# Fitting a helical minibinder to a methyltransferase-domain protein

A binder for this site must cover exposed nonpolar side chains while accommodating the charged groups beside them, which are costly to pull out of water. The target is a methyltransferase small domain-containing protein from unclassified Candidatus Rokubacteria, and the binder has 69 residues in three helices.

Target sequence: MDDALKLQIDEWQGTIAHSIEQHPVPYLVKVRGLDYVMFPETFNPNYAKASLILLDNLGVRPGDTVLDPFTGSGADAIFAVLAGAARAVAIDKFTMPVLCAKYNAHRLGLGDRIDVRQGDALAALQPDEQFDLVVANPPFRPMNPESTVQAMMRDSAHATLRNFFAGVGRHLKPDGRMRIVFSNAGNLEYFHHLAGECGFASSTVAQTRFASDVIMEVYELTRTSRPTSPPAPAVVDVETDRLAQR

Starting binder: MKEKEKRKEYLDFLDDIVEFSKKTGDEEEFKKFYKKIKKAIKKGSKELFDKYNDEFLKTAKEFRKEIKK

Predicted structure:
């Protein structure tokens, strides 16, 4: 990774982390016009262009069953149901995001249609659960997290991303698709390699920028005609804040 | 609403969230954060509460009735 790009990413993620820390109590915001109660230690989608571009590009079809395995505050699952999805399963690893998502789903009258779970992404699913649409905003940056706030944005050696791609195919209906946001703050080449290794074709459906060099893209991923083997682990740079392409 | 009254309403809301967490099965996990949030509510400045507190507190009071059903 270019040193100039690394500095822009450091500033971008530091600003997001600081913004989260400025809200030690619950507060009300508008997320794309919807009144939304944010809880402490929960990623606010208004703070990040990546979150907003995914939210604007969920690609919901009427009657979809939706999986949101990195739900954060629950916004993508809630907006998916408001856009016509029949139901959603929303998962987050951390307690405060899960409670935030449950609170807003119930407050909005959607508690019967949005099943919020605490767990590690696909591990929170029963083996036979399948979905029409998977929407995902995974942590991008291949660094070790040192706090709960950093864990919202960091994924050591892209292990979370790798595990997601290795397992998600069994949870996707035959005609199902995915909408995933990712950034060059992570290893985009590795992202597309994982998708291909796991049998997915990808196309870009939207793009935005934080700074001149930091890009975020929403990809639509669909099955190719041939399933493949689980992906190989990433080649890891000796430095903890960067993946080596070796 | 006066600052002390706003803090009381936030503390009451936090107690209501504990009750909600019982209904959702999240009580034990939420207790890990309960004291931290309560401390932040007690220490929070007027500026922390100013912009959206009254609108939030109205929303929280309406939902409080549904939590207790």
């Amino acid at each position: 990774m270019d040193d100039a790009l690394k500095l822009q990413i450091d500033e971008w993620q530091g600003t997001i982390a600081h913004s989260i820390e400025q809200h030690p109590v619950p507060y009300l915001v508008k997320v794309r016009g919807l009144d939304y109660v944010m809880f402490p230690e929960t990623f606010n989608p208004n703070y990040a262009k990546a979150s907003l571009i995914l939210l604007d590009n969920l690609g919901v079809r009427p009657g979809d069953t939706v999986l949101d395995p990195f739900t954060g505050s629950g916004a993508d699952a809630i907006f998916a149901v408001l856009a016509g999805a029949a139901r959603a399963v929303a998962i987050d690893k951390f307690t405060m995001p899960v409670l935030c998502a449950k609170y807003n789903a119930h407050r909005l009258g959607l508690g019967d249609r949005i099943d919020v779970r605490q767990g590690d992404a696909l591990a929170a699913l029963q083996p036979d659960e399948q979905f029409d649409l998977v929407v995902a905003n995974p942590p991008f940056r291949p660094m070790n997290p040192e706090s709960t706030v950093q864990a919202m944005m960091r994924d050591s050696a892209h292990a979370t991303l790798r595990n997601f791609f290795a397992g998600v195919g069994r949870h996707l209906k035959p005609d199902g698709r995915m909408r995933i946001v990712f950034s060059n703050a992570g290893n985009l080449e590795y992202f597309h390699h994982l998708a291909g290794e796991c049998g997915f074709a990808s196309s870009t459906v939207a793009q935005t920028r934080f700074a001149s060099d930091v890009i975020m893209e929403v990809y639509e991923l669909t099955r190719t005609s041939r399933p493949t083997s689980p992906p190989a682990p990433a080649v890891v740079d000796v430095e903890t804040d960067r993946l080596a392409q070796r | 609403m006066k600052e002390k009254e706003k803090r009381k309403e936030y503390l009451d809301f936090l107690d209501d969230i504990v009750e909600f967490s019982k209904k959702t099965g999240d009580e034990e996990e939420f207790k890990k954060f309960y004291k931290k949030i309560k401390k932040a509510i007690k220490k929070g400045s007027k500026e922390l509460f100013d912009k959206y507190n009254d609108e939030f507190l109205k929303t929280a009071k309406e939902f409080r009735k549904e939590i207790k059903k």

All structures and binding outcomes here are computational estimates, and none has been measured. Mutations are always in the binder. Each variant is built from and compared with the current lead, initially the starting design.

## 1. T24E, F30H, E55I

Q: F30 in helix 2 rests on target L99, E55 grazes target L28, and T24 has no steady partner. What follows from T24E, F30H and E55I?

A: Predicted affinity decreases sharply, and the binder cannot be placed reliably. A polar histidine may suit the leucine surface poorly, though its effect is not isolated.

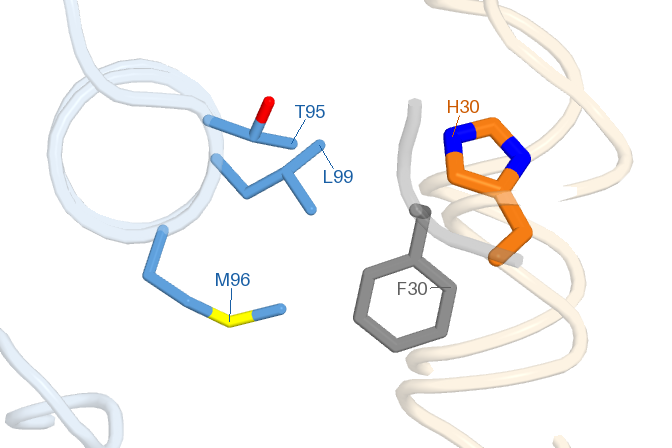
F30H near target T95, M96 and L99, with the old side chain gray, the new one orange and target residues blue. These views use one predicted model apiece and draw its polar contacts as dashes; the description keeps to bonds found in a majority of the models.

## 2. F33L, F63I

Q: F33 in helix 2 touches target M96, while F63 in helix 3 meets target Y103, H106 and R107. How do the smaller F33L and F63I fare?

A: The modelled interaction gets weaker. L33 reaches target F39, P40 and M96, but I63 loses target H106, and packing rearranges around target V25 and P26. The rings may fill these spaces better than branched chains do.

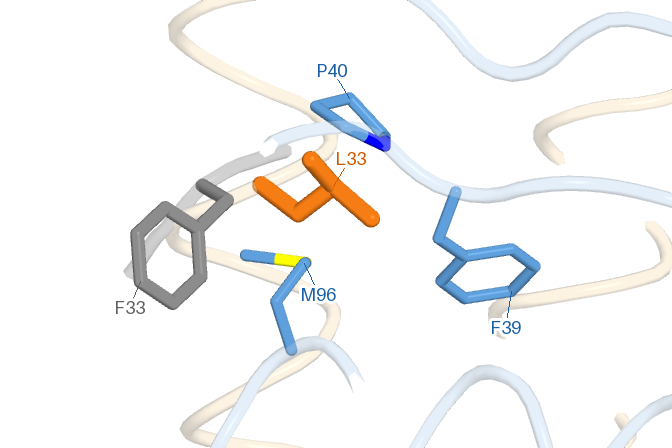
F33L with target F39, P40 and M96, the old binder laid onto the new pose.

## 3. T24W, Y52L, E55W

Q: Y52 in helix 3 hydrogen-bonds to target H23 and lies against target Y27, whereas T24 and E55 touch little. What do T24W, Y52L and E55W do?

A: They are predicted to impair binding. W24 engages target K102 and H106, and W55 covers target P26 and L28, but L52 only brushes target V25 and the binder shifts. The added bulk may disturb existing packing.

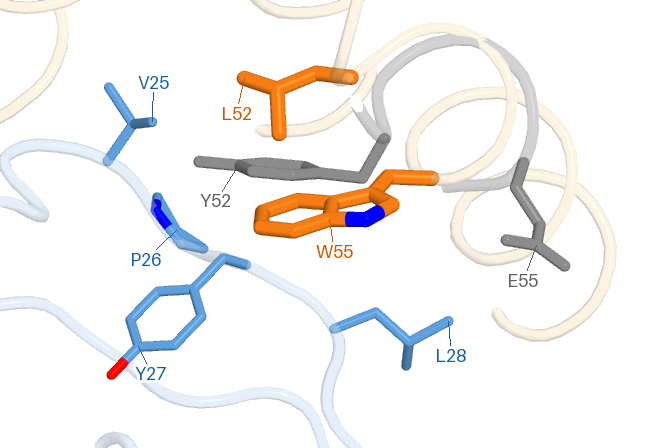
Y52L and E55W with target V25, P26, Y27 and L28, the old binder laid onto the new pose.

## 4. T24N, F33M, A60E

Q: Of T24, F33 and A60, only F33 has a steady partner, target M96. What happens with T24N, F33M and A60E?

A: This variant is far inferior by the score, with no dependable bound structure. Losing the ring or adding a charge to helix 3 could be responsible, but there are no contacts to check.

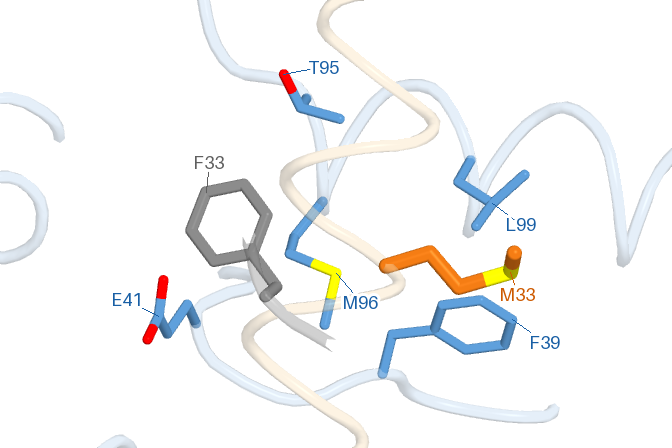
F33M with target F39, E41, T95, M96 and L99, the variant laid onto the earlier design's pose.

## 5. F13M, E55R, E66K

Q: F13 in helix 1 touches target P26 and Y103. In helix 3, E55 skims target L28 and E66 has no lasting contact. How do F13M, E55R and E66K perform?

A: Predicted affinity increases, making this the current lead. R55 lies on target L28 and forms a salt bridge with target D35, despite the nearby positive charge of target K30. K66 hydrogen-bonds to the backbone of target R107, while M13 keeps only target P26. The new polar contacts plausibly outweigh the lost packing.

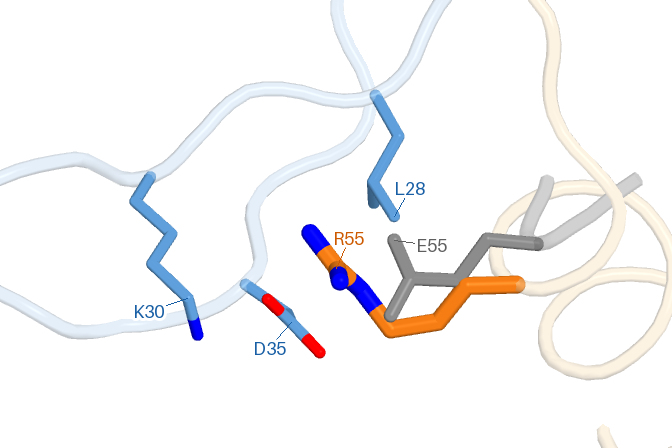
E55R with target L28, K30 and D35.

## 6. M13F, F56L

Q: M13 touches target P26, and F56 in helix 3 spans target P26, Y27, L28 and V37. What comes of pairing the reversal M13F with F56L?

A: The pair is predicted to boost binding and is carried forward. F13 regains target Y103, and L56 retains target Y27, L28 and V37, although binder K66 loses its hydrogen bond. Leucine seems sufficient against these strands, and the restored ring may supply the gain.

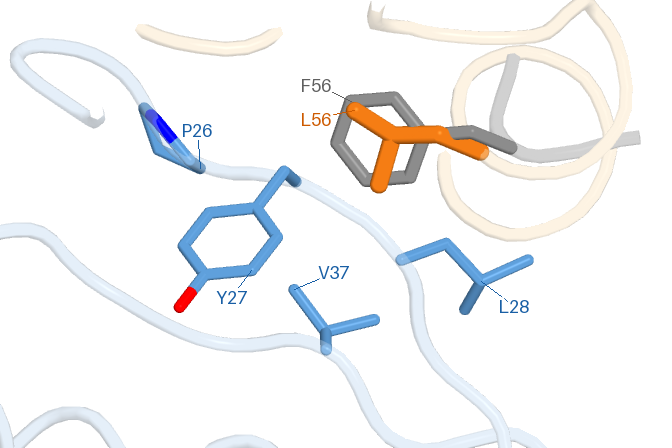
F56L with target P26, Y27, L28 and V37.

## 7. F13Q, E29Q, G44Y

Q: F13 bridges target P26 and Y103, E29 in helix 2 hydrogen-bonds to target T95, and loop residue G44 has no steady contact. What is the effect of F13Q, E29Q and G44Y?

A: The modelled interaction gets much weaker, and no reliable placement emerges. An amide at position 13 may be too polar for the target's rings, and replacing glycine could strain the loop.

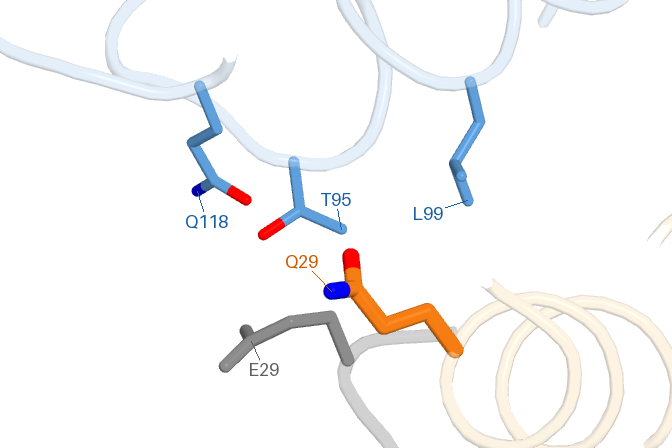
E29Q with target T95, L99 and Q118.

## 8. E29G, K36T, I37V

Q: Along helix 2, E29 bonds to target T95, K36 forms a salt bridge with target E41, and I37 sits against target V25 and P40. What if E29G, K36T and I37V shorten all three?

A: Predicted affinity decreases greatly. The salt bridge disappears, and G29 and V37 only skim the target. The shorter residues probably lack the necessary reach, and glycine may also loosen the helix.

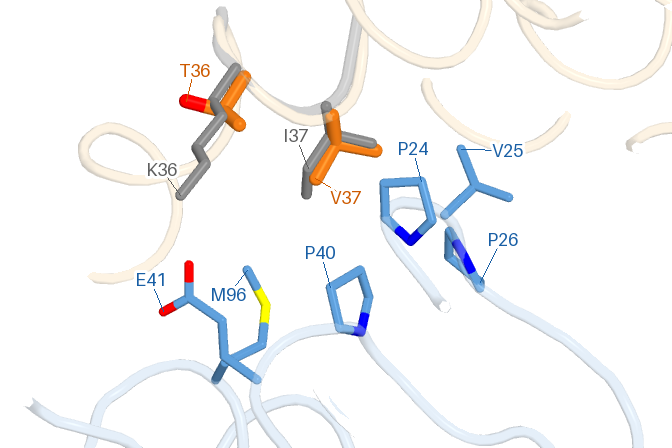
I37V and K36T with target P24, V25, P26, P40, E41 and M96.

## 9. F20H, F33M, F63Y

Q: F20 in helix 1 covers target K102, Y103 and H106. F33 now meets target E41, T95 and M96, and F63 meets target Y103, H106 and R107. How do F20H, F33M and F63Y compare?

A: They are predicted to diminish binding substantially. H20 hydrogen-bonds to the backbone of target K102, and Y63 to target H106, but M33 keeps only target M96 and binder K36 loses its salt bridge. The new hydrogen bonds may not repay the cost of burying polar groups.

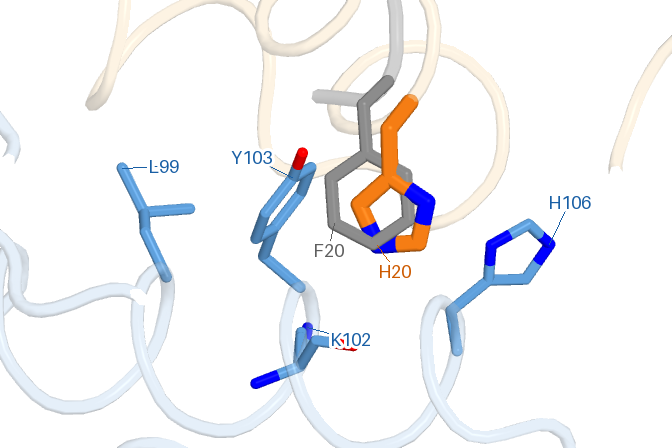
F20H with target L99, K102, Y103 and H106.

## 10. S21L, I41M, N53V

Q: S21 in helix 1 grazes target L99, I41 in helix 2 rests on target V25, and N53 has no regular partner. Where do S21L, I41M and N53V lead?

A: The result is far inferior by the score. L21 settles against target L99, but neither M41 nor V53 holds a contact. The binder shifts, and its F30 leaves target M96. The larger residue at 21 may displace neighbours, or losing the isoleucine may release an anchor.

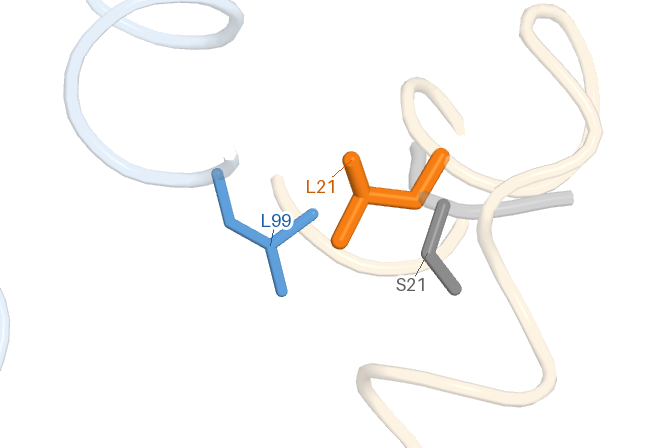
S21L with target L99.

## 11. F13L, E29Q, L48K

Q: F13 touches target P26 and Y103, E29 bonds to target T95, and loop residue L48 currently lacks a steady contact. What do F13L, E29Q and L48K bring?

A: A much weaker modelled interaction results. L13 scarcely reaches target Y103, Q29 bonds to target Q118 instead, and K48 brushes target Q22. Leucine may lack the reach of phenylalanine or methionine at position 13, both of which contact target P26.

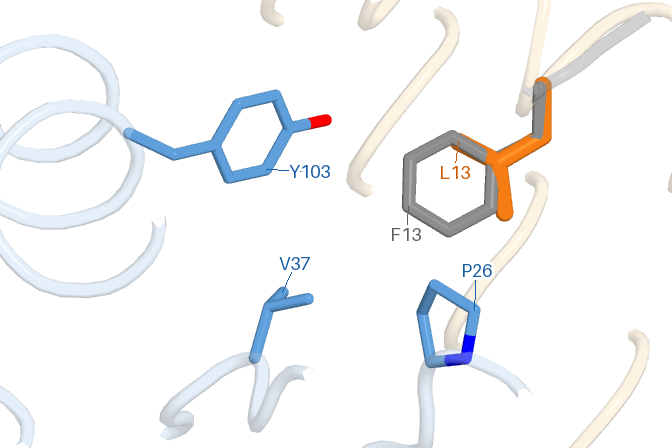
F13L with target P26, V37 and Y103.

## 12. I17S, S21D, F33Y

Q: I17 in helix 1 lies against target F39, S21 skims target L99, and F33 covers target E41, T95 and M96. How does the site respond to I17S, S21D and F33Y?

A: Predicted affinity decreases steeply, leaving no trustworthy bound arrangement. All three mutations add polarity near nonpolar target side chains, which probably makes burial less favorable.

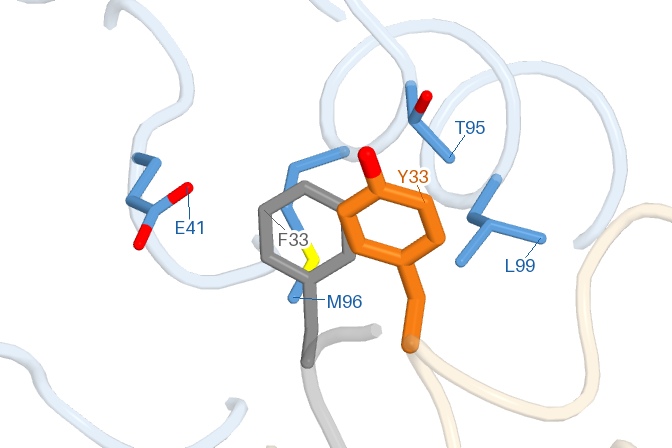
F33Y with target E41, T95, M96 and L99.

## 13. F33Q, G44Y

Q: F33 contacts target E41, T95 and M96, while G44 has no stable partner. What happens with F33Q and G44Y?

A: The pair is predicted to impair binding severely. Q33 retains only target M96, and Y44 finds no lasting contact. Lost aromatic packing is a likely cause, though an effect on the loop cannot be excluded.

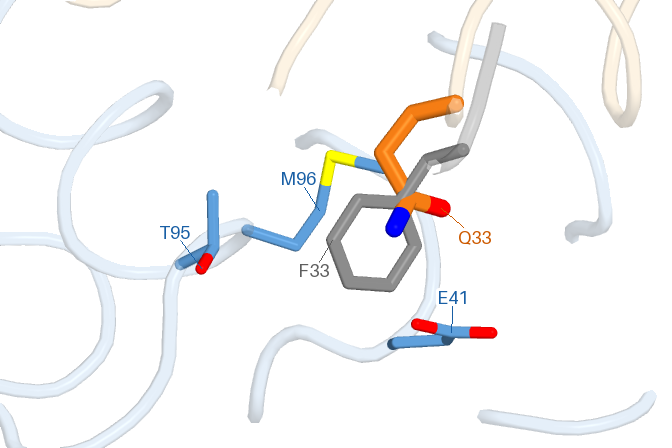
F33Q with target E41, T95 and M96.

## 14. D26L, E29Q, T59I

Q: D26 in helix 2 forms a salt bridge with target K102, E29 bonds to target T95, and T59 in helix 3 touches target R107. What results from D26L, E29Q and T59I?

A: The modelled interaction gets stronger, and this becomes the current lead. L26 lies against target L99 and K102, I59 reaches target L28, D35 and R107, and Q29 touches target T95 without the hydrogen bond. Lysine and arginine have long hydrocarbon stems, so broader nonpolar packing plausibly outweighs the lost polar bonds.

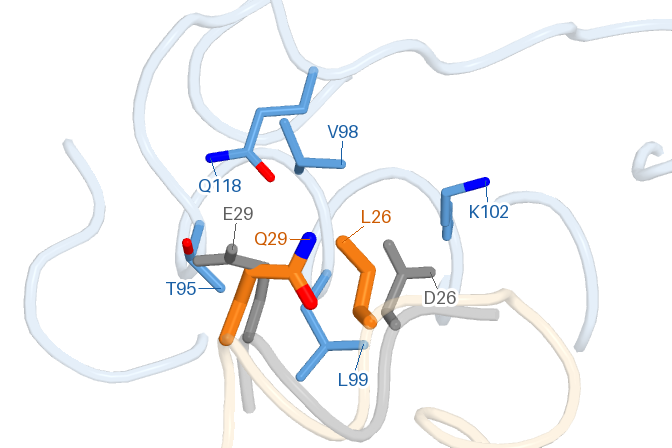
D26L and E29Q with target T95, V98, L99, K102 and Q118.

## 15. L26W, I37V, R55M

Q: L26 meets target L99 and K102, I37 meets target V25 and P40, and R55 lies on target L28 while pairing with target D35. How do L26W, I37V and R55M fare?

A: By the score, they are markedly inferior. W26 adds target V98, but V37 loses target P40, and M55 keeps target L28 without the salt bridge. Those losses may exceed anything the larger ring offers.

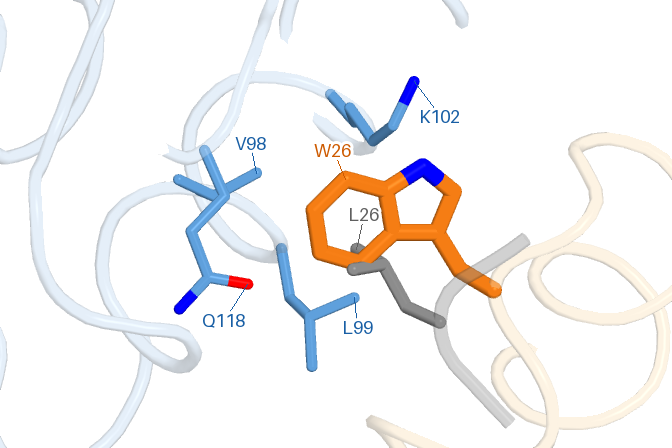
L26W with target V98, L99, K102 and Q118.

## What the predictions favor

Variant 14 is the best design, with predicted affinity far above that of the start. It carries D26L, E29Q, E55R, F56L, T59I and E66K.

Final binder: MKEKEKRKEYLDFLDDIVEFSKKTGLEEQFKKFYKKIKKAIKKGSKELFDKYNDRLLKIAKEFRKKIKK

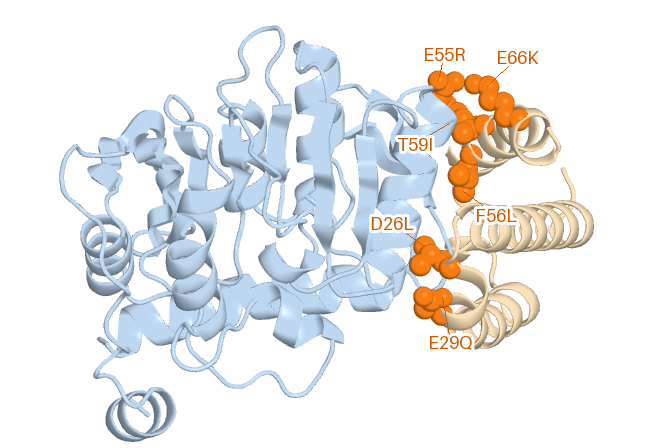
The final complex, with the target pale blue, the binder pale orange and side chains that differ from the start as orange spheres.

Because mutations always come in groups, preferences at single positions are inferences. The predictions favor a nonpolar centre built on phenylalanines: binder F13, F20 and F63 around target Y103, and binder F30 and F33 over target M96. Aliphatic residues fill in around them, with binder I17 on target F39, L26 on target L99 and K102, I37 and I41 on target V25, and L56 and I59 on target L28. Positive side chains suit positions facing an acid, as binder K36 faces target E41 and binder R55 faces target D35.

The predictions disfavor combinations that put polar groups in the nonpolar centre, shorten binder I37, or remove either of those salt bridges. Every variant that replaces binder F33 is inferior by the score. Extra bulk or a new hydrogen bond seems a poor trade when established packing is lost along the way.